# A helical minibinder against ribosomal protein uL24

Target, bacterial large ribosomal subunit protein uL24: MKTPERFTMRVKESDMVEVISGKSKGHRGRIKKVLPFTNRVIVEGANMIKKITKPTQRNPKRDIISLEAPLHRSNVMLVCPNCKKTTRIAAKIMPNGKKIRACNKCGELLDKA

Starting binder, 71 residues: NIIIEILNKIIDILEELIYYYEDQIEKLVEEDEDNDEIIEILIILTNILFSIWEILNKIFQYLIEIEEEDQ

Predicted structure:
Amino acid sequence: MKTPERFTMRVKESDMVEVISGKSKGHRGRIKKVLPFTNRVIVEGANMIKKITKPTQRNPKRDIISLEAPLHRSNVMLVCPNCKKTTRIAAKIMPNGKKIRACNKCGELLDKA
Amino acid sequence: NIIIEILNKIIDILEELIYYYEDQIEKLVEEDEDNDEIIEILIILTNILFSIWEILNKIFQYLIEIEEEDQ
């Protein structure tokens, strides 16, 4: 069973991305988590929201913390590590049959072969 | 504030459910059984839960902001 194409994400954890719309527009950060079935990503330092902490035995006091909230995938673009520009992702098929992501602007590979 | 605390708890439960279903859907996709109909239903459910989460979180962020201003 393969993930349906409409739910396949092009971006991966640890990719550098730029937020292209919303309150965090212009922010660059690495992807912390991908949520493929809701089409969202969590980007380090972007879309910060507040939460109240759960009390624990060691820390029974409730506190307010800030965390990154999920962003829709359409609001981010990959930043190529080679050319440092926002880019679309192209797929290349290597001679061993593996699909590898490539930067659409500079052509450099985004994954290790 | 009781409203803020209740909303925080509801939001936490929704988040746990959303992440739980994302994980369960991934496992079902990896299985070699014919689960396509169930997978689609769970994806729809998860997206509905996330839409509710977004609405409640916006309300929660607004309420937290007001409480901080009152201090």
């Amino acid at each position: 069973m393969k993930t349906p194409e409409r739910f396949t994400m092009r971006v991966k954890e640890s990719d550098m991305v730029e937020v292209i719309s919303g309150k965090s527009k212009g922010h660059r950060g690495r992807i912390k988590k991908v949520l493929p079935f809701t089409n969202r990503v969590i980007v380090e330092g972007a879309n910060m929201i507040k939460k109240i902490t759960k009390p624990t035995q060691r820390n029974p006091k409730r506190d307010i913390i800030s965390l990154e909230a999920p962003l829709h995938r359409s609001n981010v673009m990959l930043v190529c590590p080679n050319c440092k520009k926002t880019t679309r992702i192209a797929a290349k098929i290597m001679p061993n049959g593996k699909k590898i992501r490539a930067c659409n602007k500079c052509g450099e590979l985004l994954d290790k072969a | 504030n009781i409203i803020i605390e209740i909303l925080n708890k509801i939001i936490d439960i929704l988040e746990e459910l959303i992440y739980y279903y994302e994980d369960q859907i991934e496992k079902l996709v990896e299985e070699d059984e014919d689960n396509d109909e169930i997978i689609e239903i769970l994806i729809i459910l998860t997206n509905i839960l996330f839409s509710i989460w977004e609405i409640l979180n916006k309300i929660f962020q607004y309420l937290i902001e007001i409480e901080e201003e009152d201090q």

## The site

All structures and binding outcomes here come from computation, not measurement.

The target offers nonpolar surface at Phe7, Leu35, Phe37, Ile49, Ile52 and Pro70, amid basic residues such as Arg6, Arg40, Lys50 and Lys51. The binder meets it with two helices. Each mutant is made from, and compared with, the baseline: the best design so far.

## Ile64Asp

Once Ile64Asp is in the sequence, predicted affinity is far lower. In helix 2, the binder's Ile64 rests against target Lys50 and Ile52. The mutant cannot be placed reliably, but a carboxylate probably makes a poor cover for this hydrocarbon surface.

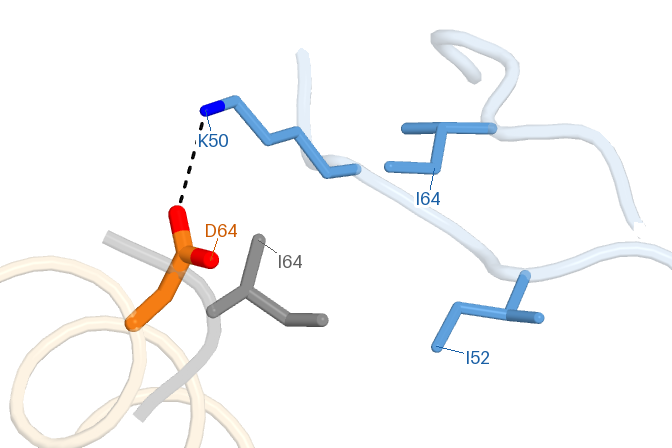
Binder swap Ile64Asp, with the old side chain gray, the new one orange, and target Lys50, Ile52 and Ile64 blue. Each close-up shows one of several predicted models, with close polar atoms joined by dashes; the text counts only contacts that most of the models share.

## Phe50Pro

Phe50Pro is expected to leave the binder far less able to bind. Phe50 lies against target Arg40 and Pro70, and the mutant yields no dependable complex. Proline, lacking a backbone NH, probably disrupts helix 2.

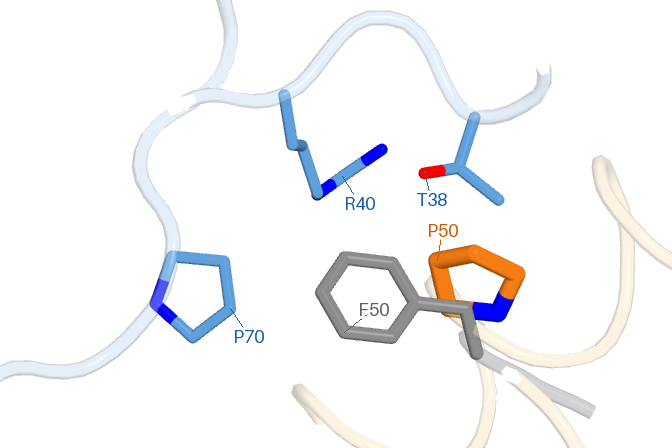
Phe50Pro beside target Thr38, Arg40 and Pro70.

## Glu15Met

For Glu15Met, the prediction is stronger binding. This helix 1 position trades a salt bridge with target Lys51 for contact with Pro70, while binder Tyr19 and Val29 gain target Ile42 and Phe7, respectively. Nonpolar packing appears worth more here than the ion pair. The mutant becomes the baseline.

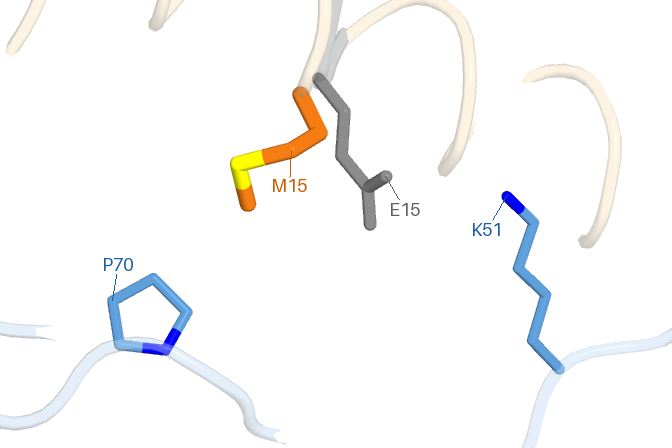
Glu15Met beside target Lys51 and Pro70.

## Glu22Arg + Glu30Gln + Ile43Leu

With Glu22Arg + Glu30Gln + Ile43Leu in place, computed affinity falls sharply. In helix 1, Glu22 hydrogen-bonds to the target backbone at Phe37 and Thr38, and to the Thr38 side chain. Glu30 grazes target Met1, and Ile43 contacts target Phe7 and Phe37. No reliable complex emerges. Arginine's inability to replace those hydrogen-bond acceptors is a plausible cause, though not an isolated one.

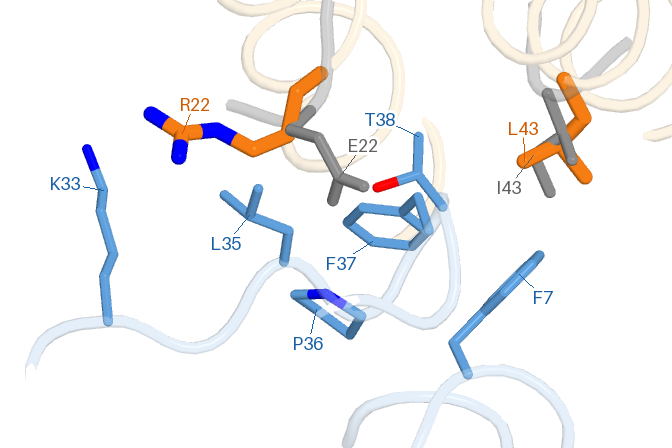
Glu22Arg + Ile43Leu near target Phe7, Leu35, Phe37 and Thr38.

## Asp32Glu

Asp32Glu is expected to leave the binder about as able to bind. This loop residue brushes target Met1 before and Lys2 after, apparently contributing little either way. The baseline stands.

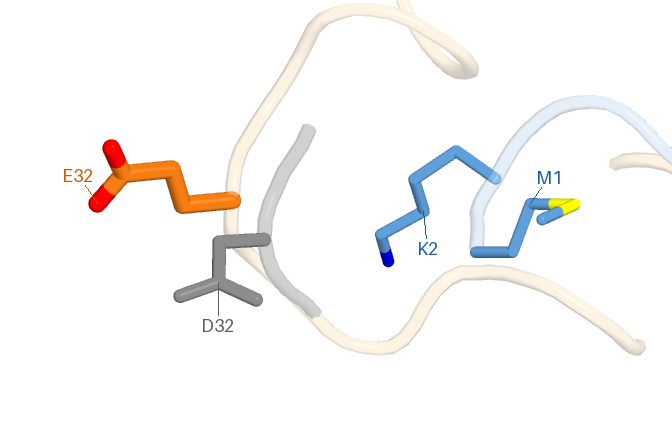
Asp32Glu near target Met1 and Lys2.

## Met15Leu

For Met15Leu, the prediction is little change in binding. Leucine keeps the contact with target Pro70, suggesting that either nonpolar side chain serves. Met15 stays.

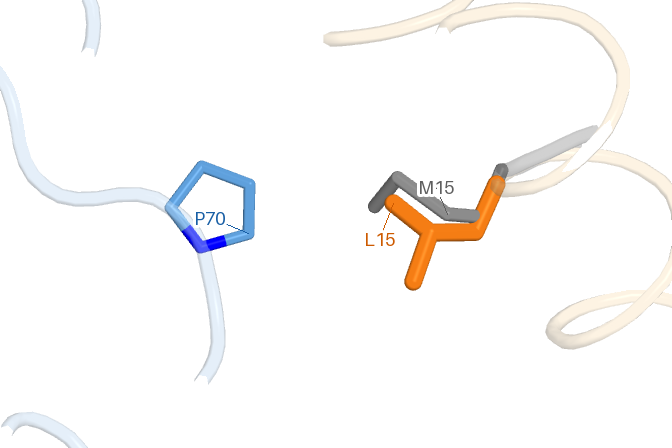
Met15Leu beside target Pro70.

## Tyr19Trp + Asp36Asn + Ile64His

Once Tyr19Trp + Asp36Asn + Ile64His is introduced, modelled affinity is far lower. Trp19 retains tyrosine's contacts with target Lys33, Leu35 and Ile42, and position 36, previously free, just reaches target Arg6. Binder residue 64 leaves target Ile52 for the target's own Ile64, while binder Glu22 loses its hold on target Leu35 and Phe37. Either disturbance could contribute.

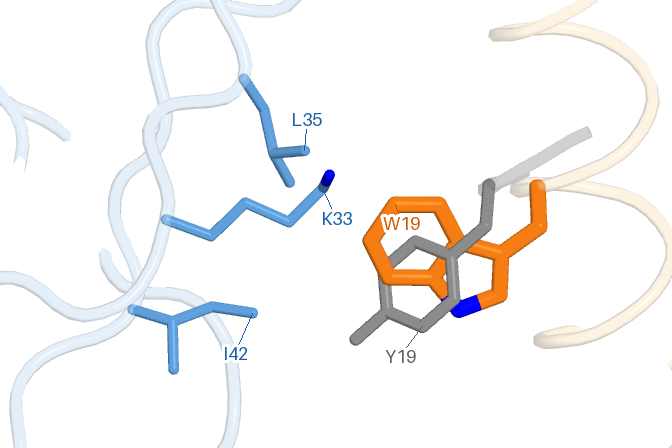
Tyr19Trp beside target Lys33, Leu35 and Ile42.

## Glu31His

The Glu31His mutant is predicted to bind about as well as the baseline. At the end of helix 1, glutamate only skims target Met1 and histidine finds no lasting partner. The swap is not kept.

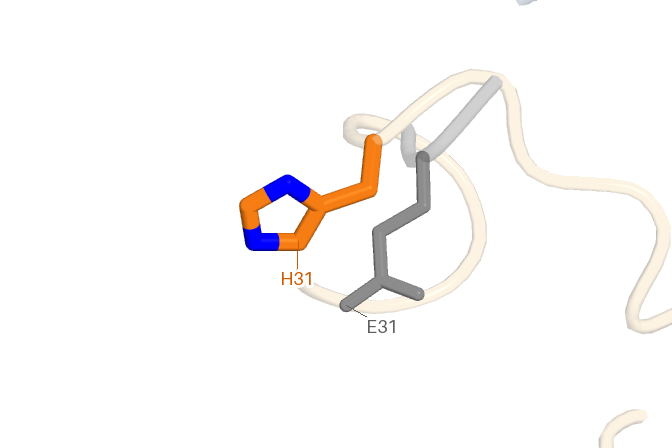
Glu31His, with no target residue near enough to draw.

## Glu22Leu + Glu40Arg + Glu68Arg

For Glu22Leu + Glu40Arg + Glu68Arg, the prediction is weaker binding. Leu22 still touches target Phe37 but forfeits glutamate's hydrogen bonds. In helix 2, the arginines replace salt bridges to target Arg6 and Lys50 with like-charge encounters. All three swaps may share the cost.

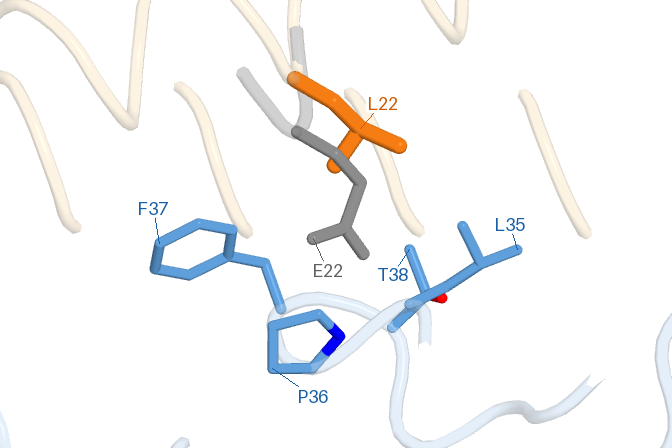
Glu22Leu beside target Leu35, Phe37 and Thr38.

## Glu40Ser

With Glu40Ser in the sequence, predicted affinity is essentially unchanged. The salt bridge to target Arg6 disappears and serine scarcely reaches target Pro4, so this ion pair seems dispensable. The baseline keeps Glu40.

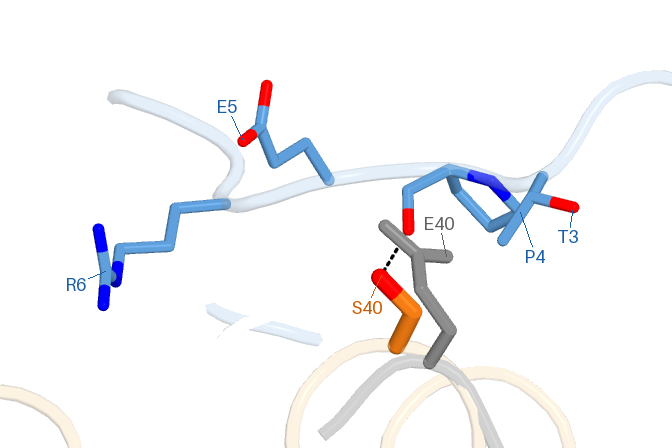
Glu40Ser near target Pro4 and Arg6.

## Asp12Glu

Asp12Glu is expected to leave binding much as it was. In helix 1, a salt bridge to target Lys51 becomes a packing contact, and binder Lys9 approaches the like-charged target Lys54. Neither change appears to matter much, and Asp12 stays.

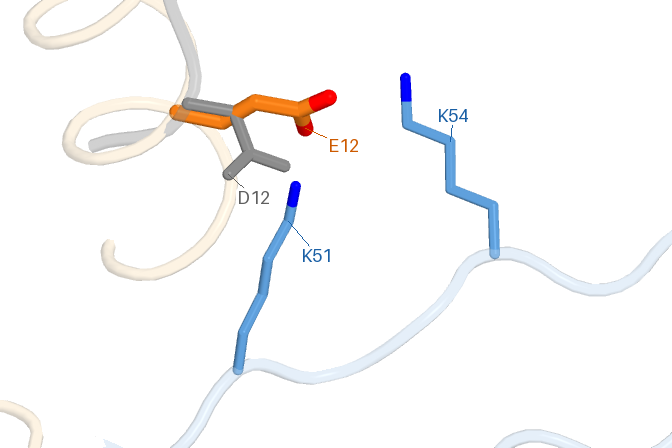
Asp12Glu beside target Lys51 and Lys54.

## Glu5Asp + Glu26Ala

For Glu5Asp + Glu26Ala, the prediction is stronger binding. Both helix 1 positions keep their target partners: residue 5 pairs with Arg62, and residue 26 touches Phe37. Binder Glu67 also gains a salt bridge to Arg62. That bridge, or removing a charge beside an aromatic ring, may help, but the swaps cannot be credited separately. Both enter the baseline.

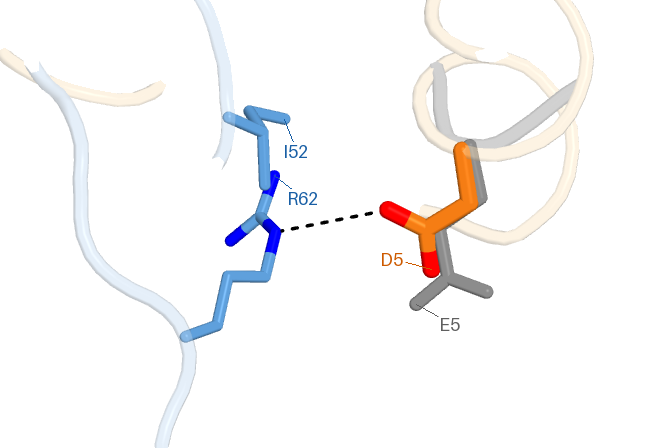
Glu5Asp near target Ile52 and Arg62.

## Asn1Lys + Asn47Ala

Once Asn1Lys + Asn47Ala is in place, computed affinity is lower. Binder residue 1 has no lasting contact in either form. In helix 2, Asn47 lightly touches target Phe37, Thr38 and Arg40, whereas alanine brushes only Thr38. Such faint contacts do not clearly explain the loss.

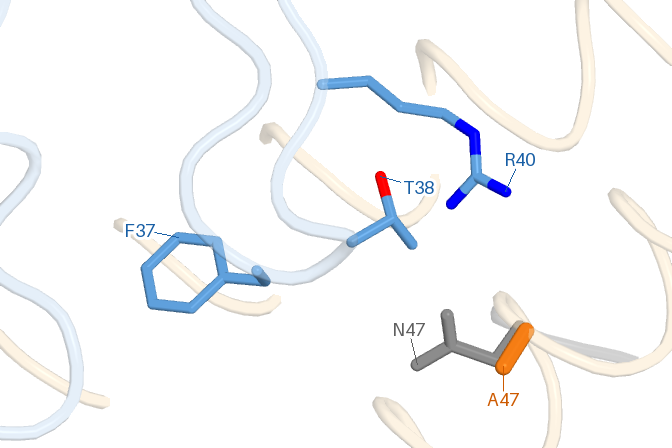
Asn47Ala beside target Phe37, Thr38 and Arg40.

## Glu22Val + Asp32Met + Asp34Met

Glu22Val + Asp32Met + Asp34Met is expected to leave the binder far less able to bind. No trustworthy complex results. The two loop aspartates hardly engage the target, so suspicion falls on valine, which cannot reproduce glutamate's hydrogen bonds to target Phe37 and Thr38.

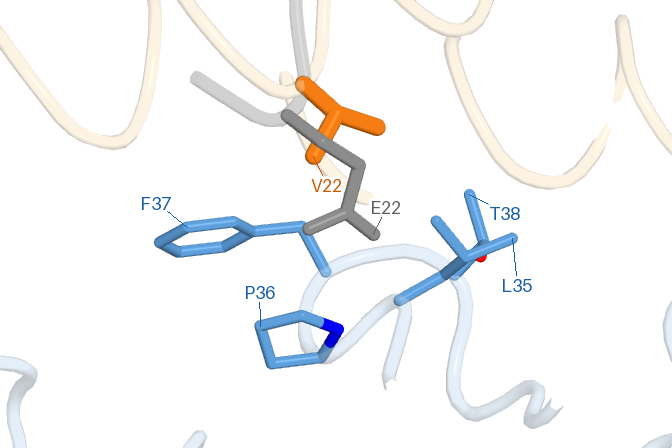
Glu22Val beside target Leu35, Phe37 and Thr38.

## Glu31Val + Gln61Trp

For Glu31Val + Gln61Trp, the prediction is much weaker binding. Val31 gives up only a glancing touch on target Met1. In helix 2, Trp61 still meets target Ile49 and Lys50 but lacks glutamine's hydrogen bond to the Lys50 backbone. Binder Ile43 and Ile64 also lose target Phe37 and Ile52, respectively. Since position 31 tolerates histidine, the bulky tryptophan is the likelier cause.

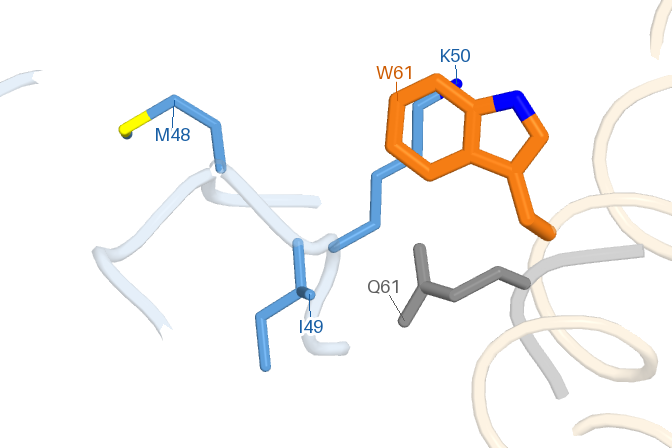
Gln61Trp beside target Met48, Ile49 and Lys50.

## Asn8Ser

With Asn8Ser in the sequence, modelled affinity is about the same. This helix 1 residue stays against target Ile52 but loses its hydrogen bond to that backbone, which therefore seems optional. Asn8 is retained.

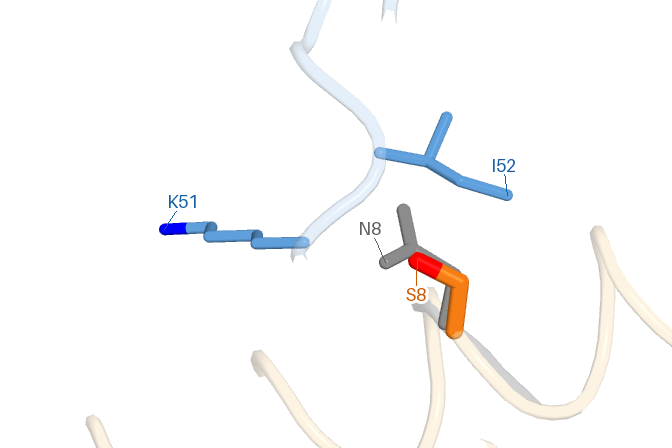
Asn8Ser beside target Lys51 and Ile52.

## Glu22Gln + Ile25Ala + Glu31Arg

The Glu22Gln + Ile25Ala + Glu31Arg mutant is predicted to bind far less well. Its placement is uncertain, leaving only the old contacts as clues. Glutamine removes the charge from the hydrogen bonds to target Phe37 and Thr38, alanine shortens a side chain lying on Phe37, and position 31 is peripheral. The first two may together loosen this patch.

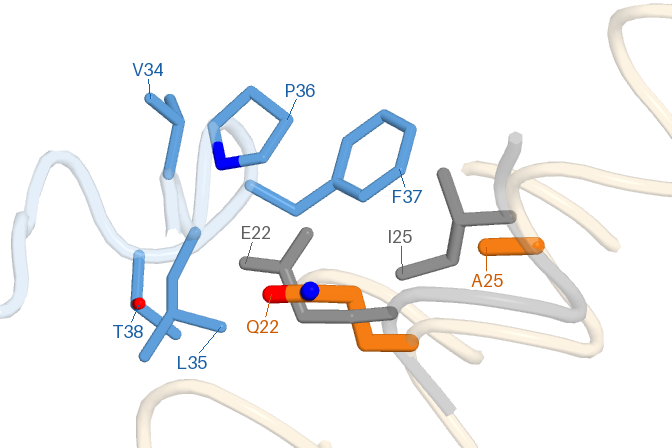
Glu22Gln + Ile25Ala near target Leu35, Phe37 and Thr38.

## Ile25Leu + Ile43Thr + Phe50Met

For Ile25Leu + Ile43Thr + Phe50Met, the prediction is stronger binding. Leu25 keeps target Phe37; Thr43 keeps target Phe7 but releases Phe37; Met50 keeps target Thr38, Arg40 and Pro70 but releases Leu35. Binder Asn47 now hydrogen-bonds to the target's Phe37 backbone and rests on Thr38, and binder Trp53 gains Pro70, although binder Ala26 loses Phe37. Slimmer side chains may let helix 2 settle better, but no swap is isolated. All three enter the baseline.

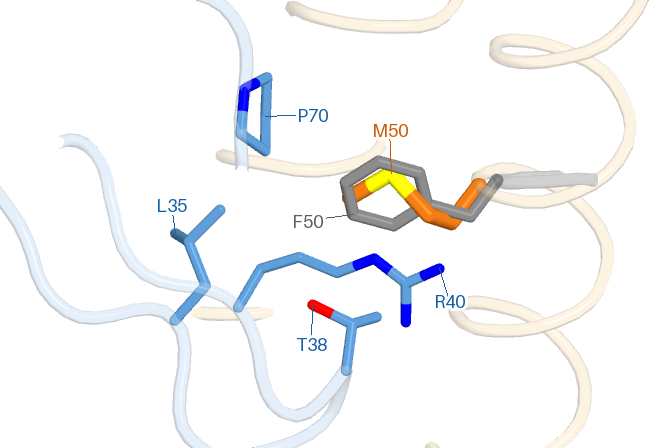
Phe50Met beside target Leu35, Thr38, Arg40 and Pro70.

## Asn57Leu

Once Asn57Leu is in the sequence, predicted affinity is lower. In helix 2, leucine presses on target Ile49, which asparagine only grazes, but binder Trp53 loses that same partner. The new contact may displace a more useful one, and Asn57 stays.

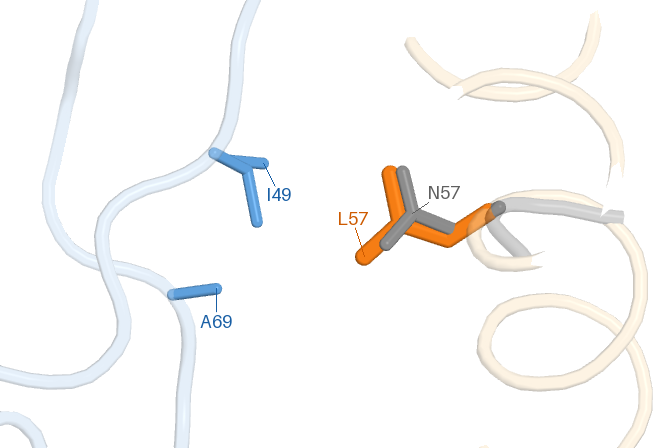
Asn57Leu beside target Ile49 and Ala69.

## The resulting design

The best design overall: NIIIDILNKIIDILMELIYYYEDQLAKLVEEDEDNDEIIEILTILTNILMSIWEILNKIFQYLIEIEEEDQ

It carries Glu5Asp + Glu15Met + Ile25Leu + Glu26Ala + Ile43Thr + Phe50Met and is predicted to bind far better than the starting binder, with a confidently modelled interface.

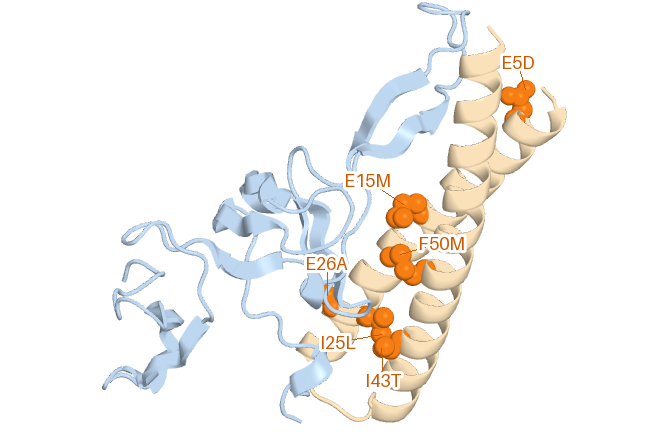
The final complex, with the target pale blue, the binder pale orange, and side chains that differ from the start as orange spheres.

## What the target wants

On binder helix 1, the predictions favor glutamate at 22, hydrogen-bonded to the target's Phe37–Thr38 loop. Every mutant replacing it fares worse, although each carries other swaps. They also favor methionine or leucine at 15 against target Pro70, with tyrosine at 19 and an aliphatic residue at 25 covering target Leu35 and Phe37. The shorter Asp5 and Ala26 are favored as a pair.

On helix 2, the favored arrangement has Thr43 on target Phe7, Met50 and Trp53 around target Pro70, and nonpolar Ile64 on target Ile52. The amides of binder Asn47 and Gln61 hydrogen-bond to the target backbone.

Acidic side chains complement the basic surroundings, though individual salt bridges can be spared. The predictions argue against proline within helix 2, aspartate at binder position 64 and leucine at 57, and less directly against tryptophan at 61 and positive charges facing target Arg6 and Lys50.